Side-chain swaps in a minibinder for ribosomal protein uL18

The target was large ribosomal subunit protein uL18 from Moorella thermoacetica.

Target sequence: MFIKKDRKLARQRKHLRVRRRLMGTPERPRLSVYRSLRHIYAQVIDDTRGVTLVAASTLDPALKGLESTGNITAARKVGELIARKALAKGINKVVFDRGGNIYHGRIAAVAEGAREAGLNF

Starting minibinder sequence: SEEEEKDRMFDKIVRDFHRIRRSQQRQVIKREDELLEKYKKQGITDKDERDALLHKEYGEFLEELFKEHTRFMRPHYEWLDAN

Co-folded model of the target and the binder:
Amino acid sequence: MFIKKDRKLARQRKHLRVRRRLMGTPERPRLSVYRSLRHIYAQVIDDTRGVTLVAASTLDPALKGLESTGNITAARKVGELIARKALAKGINKVVFDRGGNIYHGRIAAVAEGAREAGLNF
Amino acid sequence: SEEEEKDRMFDKIVRDFHRIRRSQQRQVIKREDELLEKYKKQGITDKDERDALLHKEYGEFLEELFKEHTRFMRPHYEWLDAN
């Protein structure tokens, strides 16, 4: 009896989590991160329209002069920059898409930088 | 049961999302290397010029990747909306 109800609740929570985390919406766009050995790239995407709302990378002129573009410090700076661009467009909340990467190192640094700059996720 | 079948569809959607995102991460690395080799063959050796070209052309590539993501995930998003 309780076992059957508990399985239904677990499925419902999973389904809700999937709906809220896999799709960027205008109210809560998707912050997507890509990396290479040399650079960090971030975009904030509205999946309902298939458009990029803002983007930032270690190639951005605003980040010119970094000692290295492929390290944790650079990743944090990209996180700060993407958050500032998003906030300037009135985007306060995102869903974080780590792109199949482990939440560690440079990927974690992007998220930390974005949160420190005021982006909610 | 119907609920178990829906649950399996949610699992499939999550797997497909992660699969395309991992594939795109590999494509990102490959495309960066291709663009840098292209500029080298064109004789573009100035770092600032090369970085500006990469910034522009890579932005265009990332936009195409998001169109691909949208096309791939659209049926799944529609299924989620209907179910």
């Amino acid at each position: 009896m309780f076992i059957k109800k508990d399985r239904k609740l677990a499925r419902q929570r999973k389904h809700l989590r999937v709906r809220r985390r896999l799709m960027g919406t205008p109210e809560r766009p998707r912050l997507s991160v890509y990396r290479s050995l040399r650079h960090i790239y971030a975009q904030v995407i509205d999946d309902t329209r298939g458009v990029t709302l803002v983007a930032a990378s270690t190639l951005d002129p605003a980040l010119k002069g970094l000692e290295s573009t492929g390290n944790i410090t650079a990743a944090r700076k990209v996180g700060e920059l993407i958050a500032r661009k998003a906030l300037a467009k009135g985007i306060n909340k995102v869903v974080f898409d780590r792109g199949g990467n482990i939440y560690h190192g440079r990927i974690a640094a992007v998220a930390e930088g974005a949160r420190e700059a005021g982006l909610n996720f | 049961s119907e609920e178990e079948e829906k649950d399996r569809m949610f699992d499939k959607i999550v797997r497909d999302f992660h699969r395309i995102r991992r594939s795109q991460q590999r494509q990102v690395i490959k495309r960066e290397d291709e663009l840098l080799e292209k500029y080298k063959k064109q004789g573009i050796t100035d770092k600032d010029e090369r970085d500006a070209l990469l910034h522009k052309e890579y932005g265009e590539f990332l936009e195409e990747l998001f169109k691909e993501h949208t096309r791939f995930m659209r049926p799944h998003y529609e299924w989620l909306d209907a179910n």

All structures and binding outcomes here were computed, and none was tested by experiment.

The first mutant, p.Asn83Phe, looked like a wash in silico. At the binder's tail, Asn83 had made a backbone hydrogen bond to target Arg19, which phenylalanine only grazed. That bond appeared dispensable, and the starting design stayed.

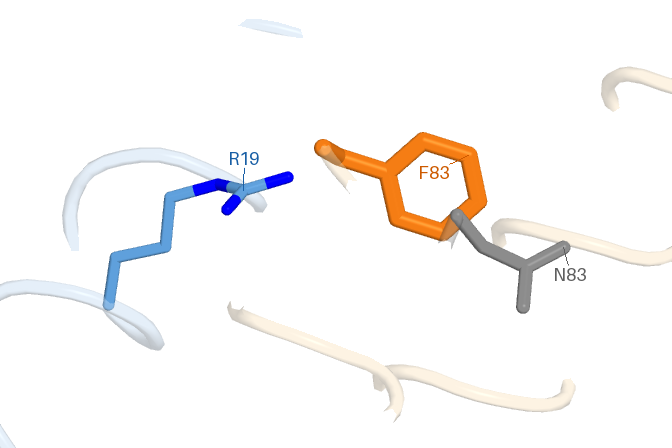
The p.Asn83Phe swap near target Arg19, with the old binder overlaid on the new pose, the old side chain gray, the new one orange and the target residue blue. Each close-up shows one of several predicted models, with close polar atoms joined by dashes; some don't hold up in repeat predictions, and the text doesn't count them.

The p.Phe10Glu mutant was predicted to outperform the starting design. On the binder's first helix, Phe10 had rested against target His15, Val18 and Arg19. Glutamate instead formed a salt bridge with target Arg11 and a hydrogen bond to His15, so its charge plausibly suited this basic patch. This became the best design so far.

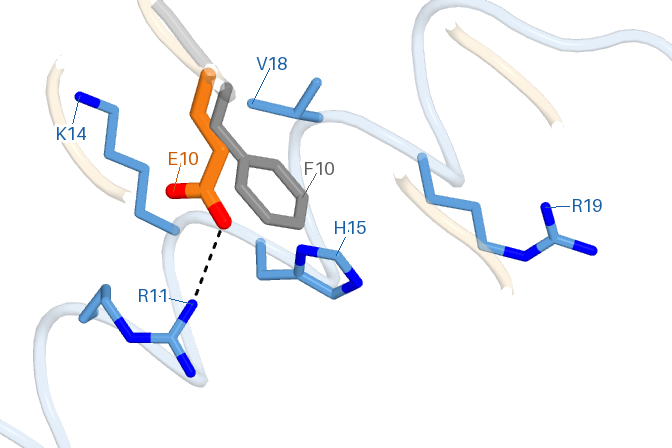
The p.Phe10Glu swap among target Arg11, Lys14, His15, Val18 and Arg19.

With p.Leu54Val, modeled target engagement fell below that of the best design so far. Both side chains, on the binder's second helix, touched target Leu59, so the contacts did not explain the loss. Valine's shorter reach or weaker preference for helices may have mattered, and leucine stayed.

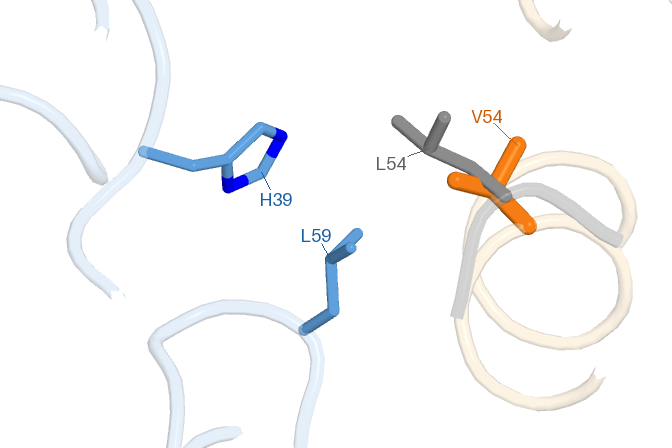
The p.Leu54Val swap beside target His39 and Leu59.

Under p.Glu32Lys, predicted binding was far worse. Glu32, on the binder's first helix, had hydrogen-bonded to target Ser36 and Tyr41 and paired with Arg38. The mutant could not be placed reliably on the target, so its contacts were unknown, though repulsion between lysine and that arginine was a reasonable suspicion.

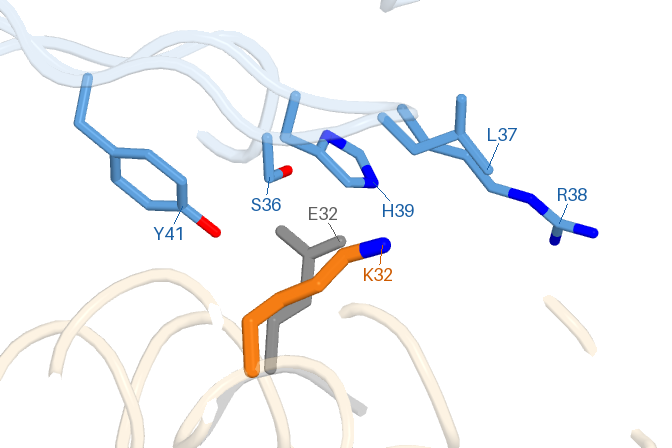
The p.Glu32Lys swap with target Ser36, Arg38, His39 and Tyr41.

The p.Glu4Asp form was computed to be on a par with the best design so far. Near the binder's amino terminus, the shorter acid kept the salt bridge to target Arg7 while giving up the packing against it. The extra length seemed unimportant, and the swap was not kept.

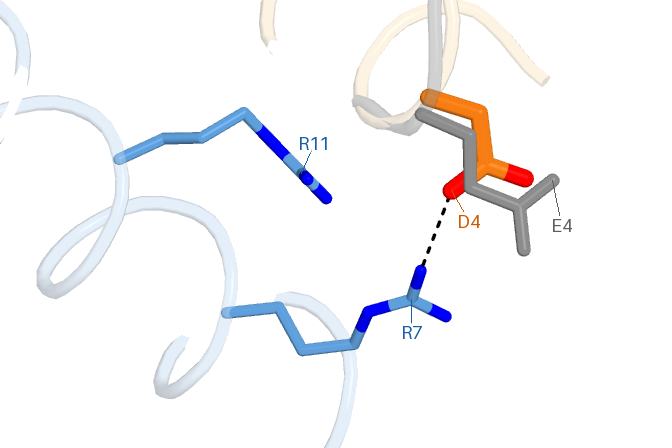
The p.Glu4Asp swap near target Arg7 and Arg11.

Together, p.Asp11Gln and p.Gln25Tyr appeared to leave modeled binding about the same. Binder position 11 lost its salt bridge to target Lys14, while position 25 left target Arg35 and lay against Asn101 with a hydrogen bond. Binder Glu10 switched from target Arg11 to Lys14, perhaps compensating. Neither swap was carried forward.

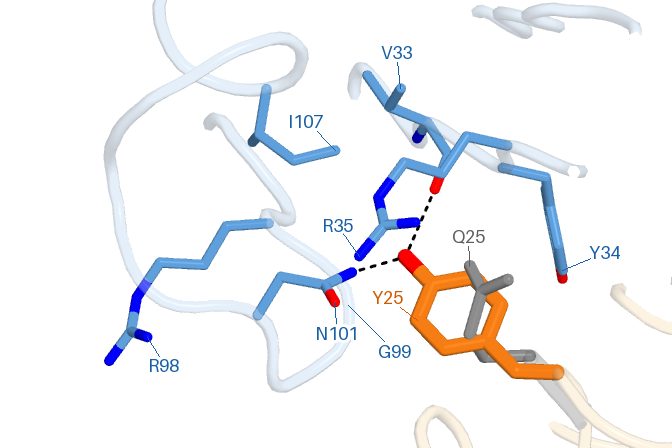
The p.Gln25Tyr swap among target Tyr34, Arg35, Gly99 and Asn101.

Checked in silico, p.Arg22Lys with p.Leu62Lys came out about even. Binder Arg22 had only brushed target Gly99 and Gly100, and its replacement found no lasting partner. Binder position 62 traded target Tyr34 and Tyr41 for Gln43. The trade seemed tolerable, but the pair was set aside.

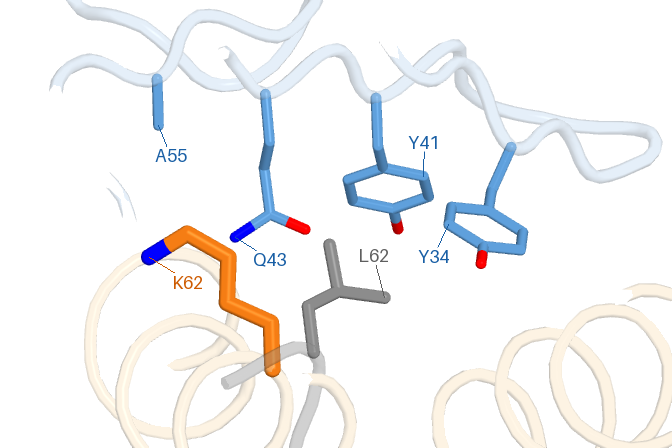
The p.Leu62Lys swap with target Tyr34, Tyr41 and Gln43.

The p.Ile13Trp mutant was predicted to perform worse than the best design so far. Binder Ile13 had scarcely reached target Leu22, whereas tryptophan pressed against both Val18 and Leu22. Elsewhere, binder Asp7 lost its salt bridge to target Lys14, and binder Tyr77 its hydrogen bond to the target Leu22 backbone. The large ring may have gained contact by displacing its neighbors.

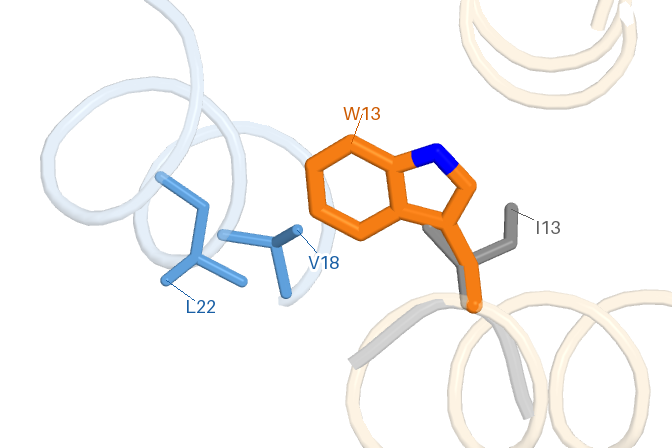
The p.Ile13Trp swap beside target Val18 and Leu22.

The effect of p.Phe17Leu plus p.Val28Tyr was a large drop in predicted engagement. At binder position 17, leucine kept target Leu22 but lost the ring's contacts with Arg30 and Asp97. At position 28, tyrosine kept target Tyr34, left Tyr41 and hydrogen-bonded to Asn101. Between them on the first helix, binder Arg21 lost its hydrogen bonds to target Ser32 and Tyr34. Either swap could have disturbed that network.

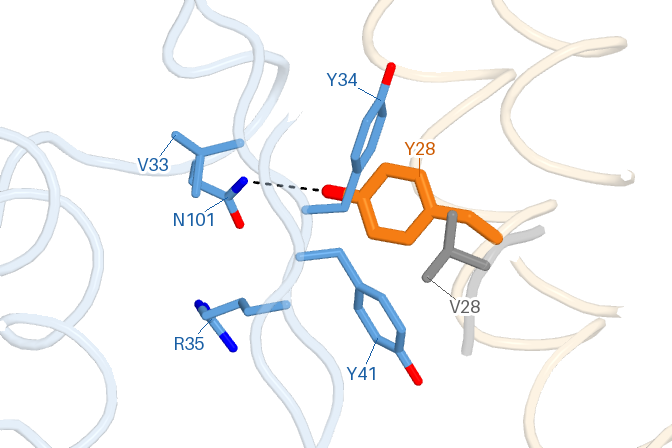
The p.Val28Tyr swap among target Tyr34, Arg35, Tyr41 and Asn101.

Under p.Leu36Asp and p.His69Asp, computed binding was far worse. Binder Leu36 had leaned on target Arg38, and binder His69 had hydrogen-bonded to target Arg30. Each aspartate made a salt bridge with the corresponding arginine, but binder Asp69 also sat near the negative target Asp47, and binder Arg21 let go of target Ser32 and Tyr34. Those costs may have outweighed the new charge pairs, though neither swap could be singled out.

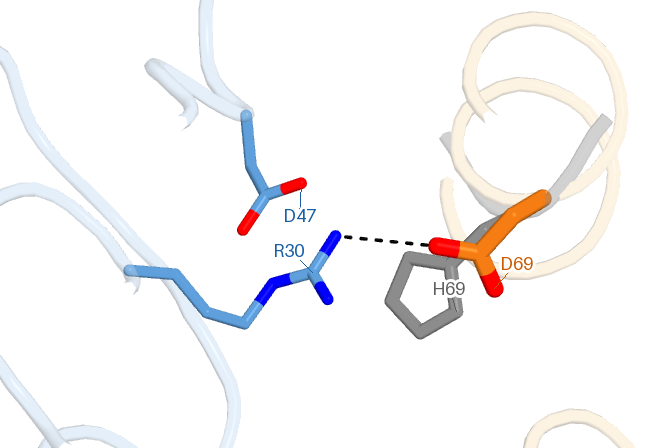
The p.His69Asp swap with target Arg30 and Asp47.

The p.Glu63Arg form performed about as well as the best design so far in the predictions. On the binder's second helix, Glu63 had hydrogen-bonded to target Thr52, which arginine hardly reached. Tolerance of a charge reversal suggested that this bond contributed little. Glutamate was retained.

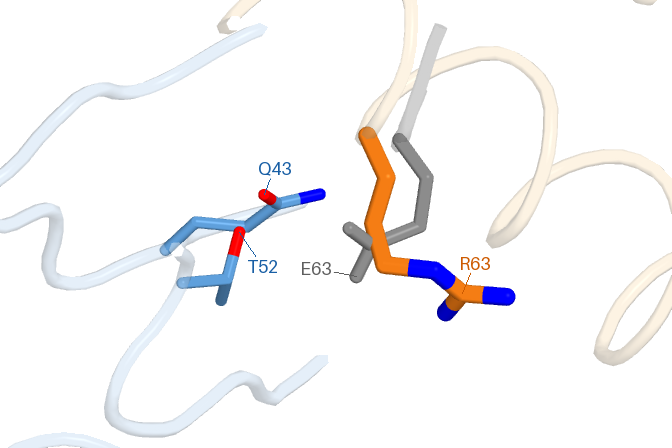
The p.Glu63Arg swap near target Gln43 and Thr52.

The p.Tyr58Met swap appeared to improve modeled binding. On the binder's second helix, old and new side chains alike lay against target Tyr41, so the contacts offered no explanation. Flexible methionine may simply have fitted that ring more comfortably. The best design so far now carried Glu10 and Met58.

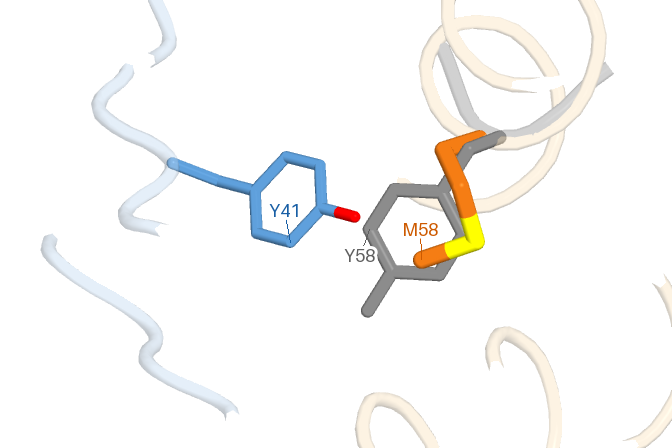
The p.Tyr58Met swap beside target Tyr41.

In silico, p.Ile13Phe with p.Met58Trp looked like a major downgrade. Binder Phe13 reached target Val18 and Leu22, and binder Trp58 spread beyond target Tyr41 to His39 and Leu59. Meanwhile, binder Val28 lost target Tyr41, and binder Glu10 its salt bridge to target Arg11. Crowding was plausible, as with the earlier ring at position 13, but the blame could not be divided.

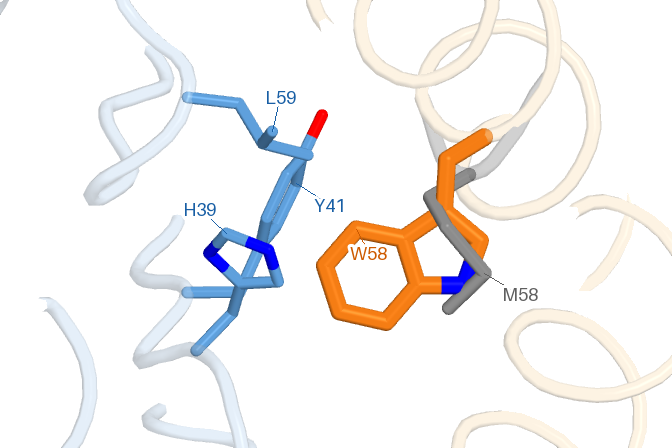
The p.Met58Trp swap among target His39, Tyr41 and Leu59.

The p.Glu32Lys mutant, now made with binder Met58 present, was predicted to perform far worse than the best design so far. Lysine merely touched target Ser36, without glutamate's hydrogen bonds or salt bridge. Binder Asp33 and Leu36 also lost their hold on target Arg38, supporting the idea that this target loop needed an acidic partner.

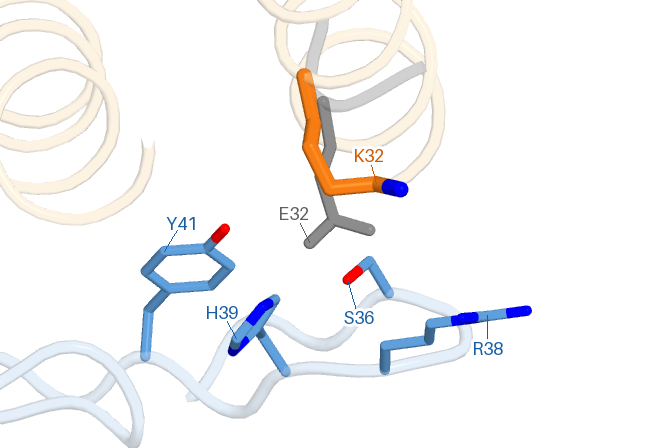
The p.Glu32Lys swap near target Ser36, Arg38, His39 and Tyr41.

On its own, p.His69Asp reduced predicted engagement. The binder's histidine had rested against target Arg30 and hydrogen-bonded to it, whereas aspartate held no stable contact. Both mutants carrying this acid had therefore lost ground, with or without a salt bridge, perhaps because target Asp47 made the neighborhood unwelcoming to negative charge.

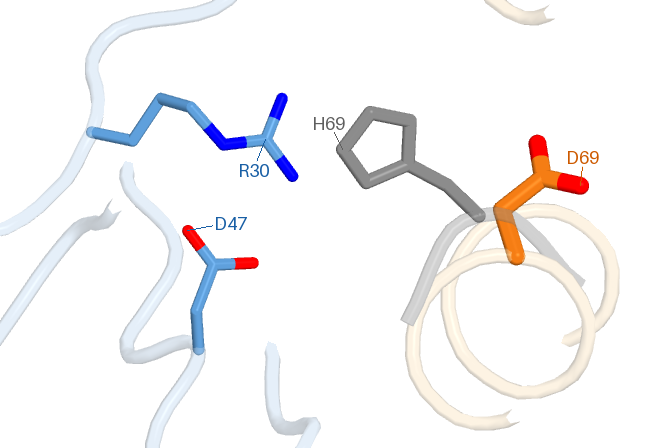
The p.His69Asp swap beside target Arg30 and Asp47.

Under p.Glu10Leu and p.Phe66Arg, binding was predicted to be better. Binder Leu10 gave up glutamate's polar bonds but nestled against target Arg11, Lys14, His15 and Val18. The carbon-rich stems of basic residues can accommodate a nonpolar partner, and leucine perhaps fitted them better than the original phenylalanine. Binder Arg66 preserved the packing against target Ile45, Gly50 and Val51 and added a hydrogen bond to the Gly50 backbone. Either swap might have driven the gain, and both joined Met58 in the best design so far.

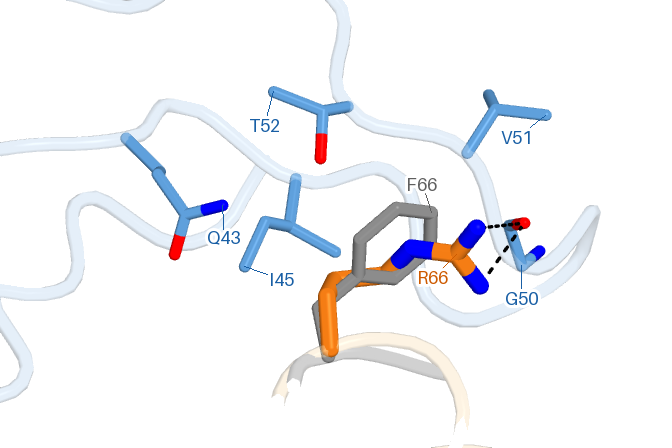
The p.Phe66Arg swap among target Ile45, Gly50 and Val51.

The form with p.Lys6Ala and p.Tyr77Phe was computed to be roughly level with the best design so far. Alanine removed a positive charge beside target Arg11 while still touching it. Phenylalanine stayed against target Leu22 and Met23, but lost Asp47 and the hydrogen bond to the Leu22 backbone. The effects may have been small or may have canceled, and neither swap was kept.

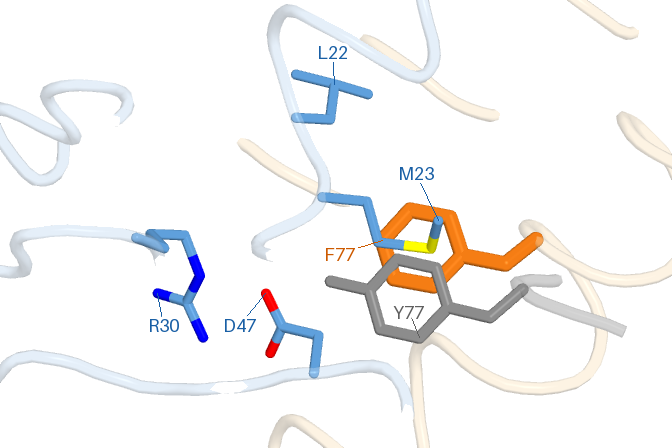
The p.Tyr77Phe swap with target Leu22, Met23, Arg30 and Asp47.

Combining p.Phe17Tyr and p.Ile29Ala appeared to have little effect on modeled binding. Binder Tyr17 kept a ring against target Leu22 and Asp97, losing Arg30 but hydrogen-bonding to Asp97. Binder Ala29 no longer reached target Ser36. The new bond possibly offset the lost packing, and the pair was not adopted.

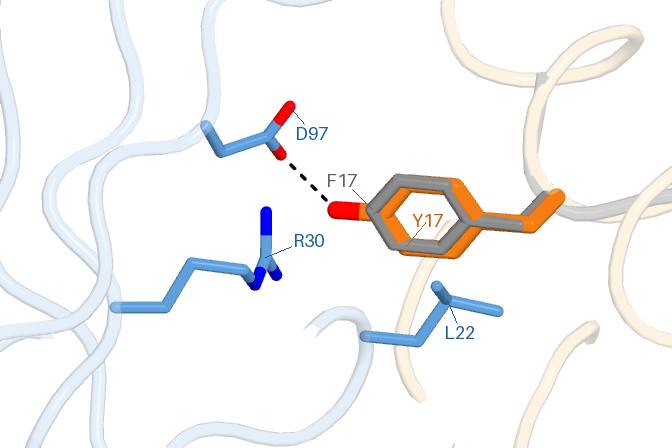
The p.Phe17Tyr swap among target Leu22, Arg30 and Asp97.

Checked in silico, p.Lys6Gln with p.Ile29Val looked like a wash. Binder Gln6 stayed against target Arg11 without lysine's like charge and hydrogen-bonded to target His15, while binder Val29 still touched target Ser36. Losses elsewhere, including the salt bridge from binder Asp11 to target Lys14, may have balanced any benefit. Neither swap was carried forward.

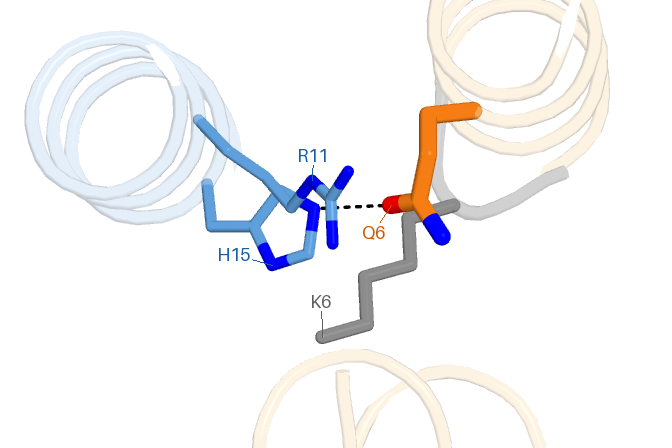
The p.Lys6Gln swap near target Arg11 and His15.

The best design overall differed from the start by p.Phe10Leu, p.Tyr58Met and p.Phe66Arg. It was predicted to bind far better, with a confidently modeled interface.

Final sequence: SEEEEKDRMLDKIVRDFHRIRRSQQRQVIKREDELLEKYKKQGITDKDERDALLHKEMGEFLEELRKEHTRFMRPHYEWLDAN

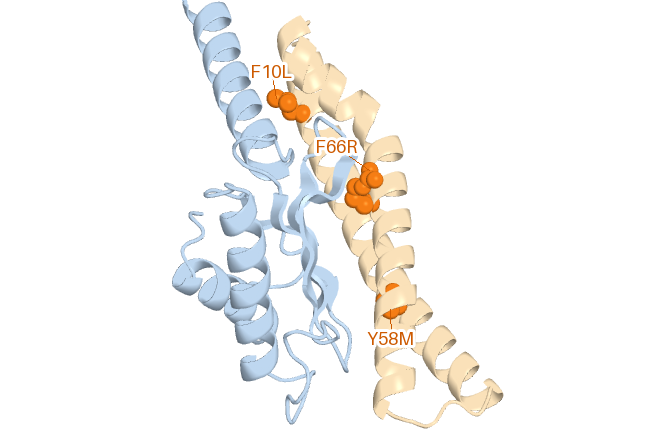
The whole final complex, with the target pale blue, the binder pale orange and side chains that differ from the start as orange spheres.

So what did this target want from a binder? Along the first helix, the predictions most clearly favored glutamate over lysine at position 32, facing target Ser36, Arg38 and Tyr41. The favored designs also kept an aromatic ring at 17, a compact valine at 28, and Arg21 bonded to target Ser32, Tyr34 and Asp97, although none of those binder positions was changed alone. At position 10, glutamate beat phenylalanine, and leucine did better still when accompanied by arginine at 66.

Along the second helix, the predictions favored leucine at 54 against target Leu59, methionine at 58 against target Tyr41, and histidine at 69 beside target Arg30. They argued against a positive charge at 32, an acid at 69, and bulky rings at 13, alone or with tryptophan at 58. Above all, they favored side chains that fitted without disrupting the surrounding network, since extra packing or a new salt bridge was no guarantee of better predicted binding.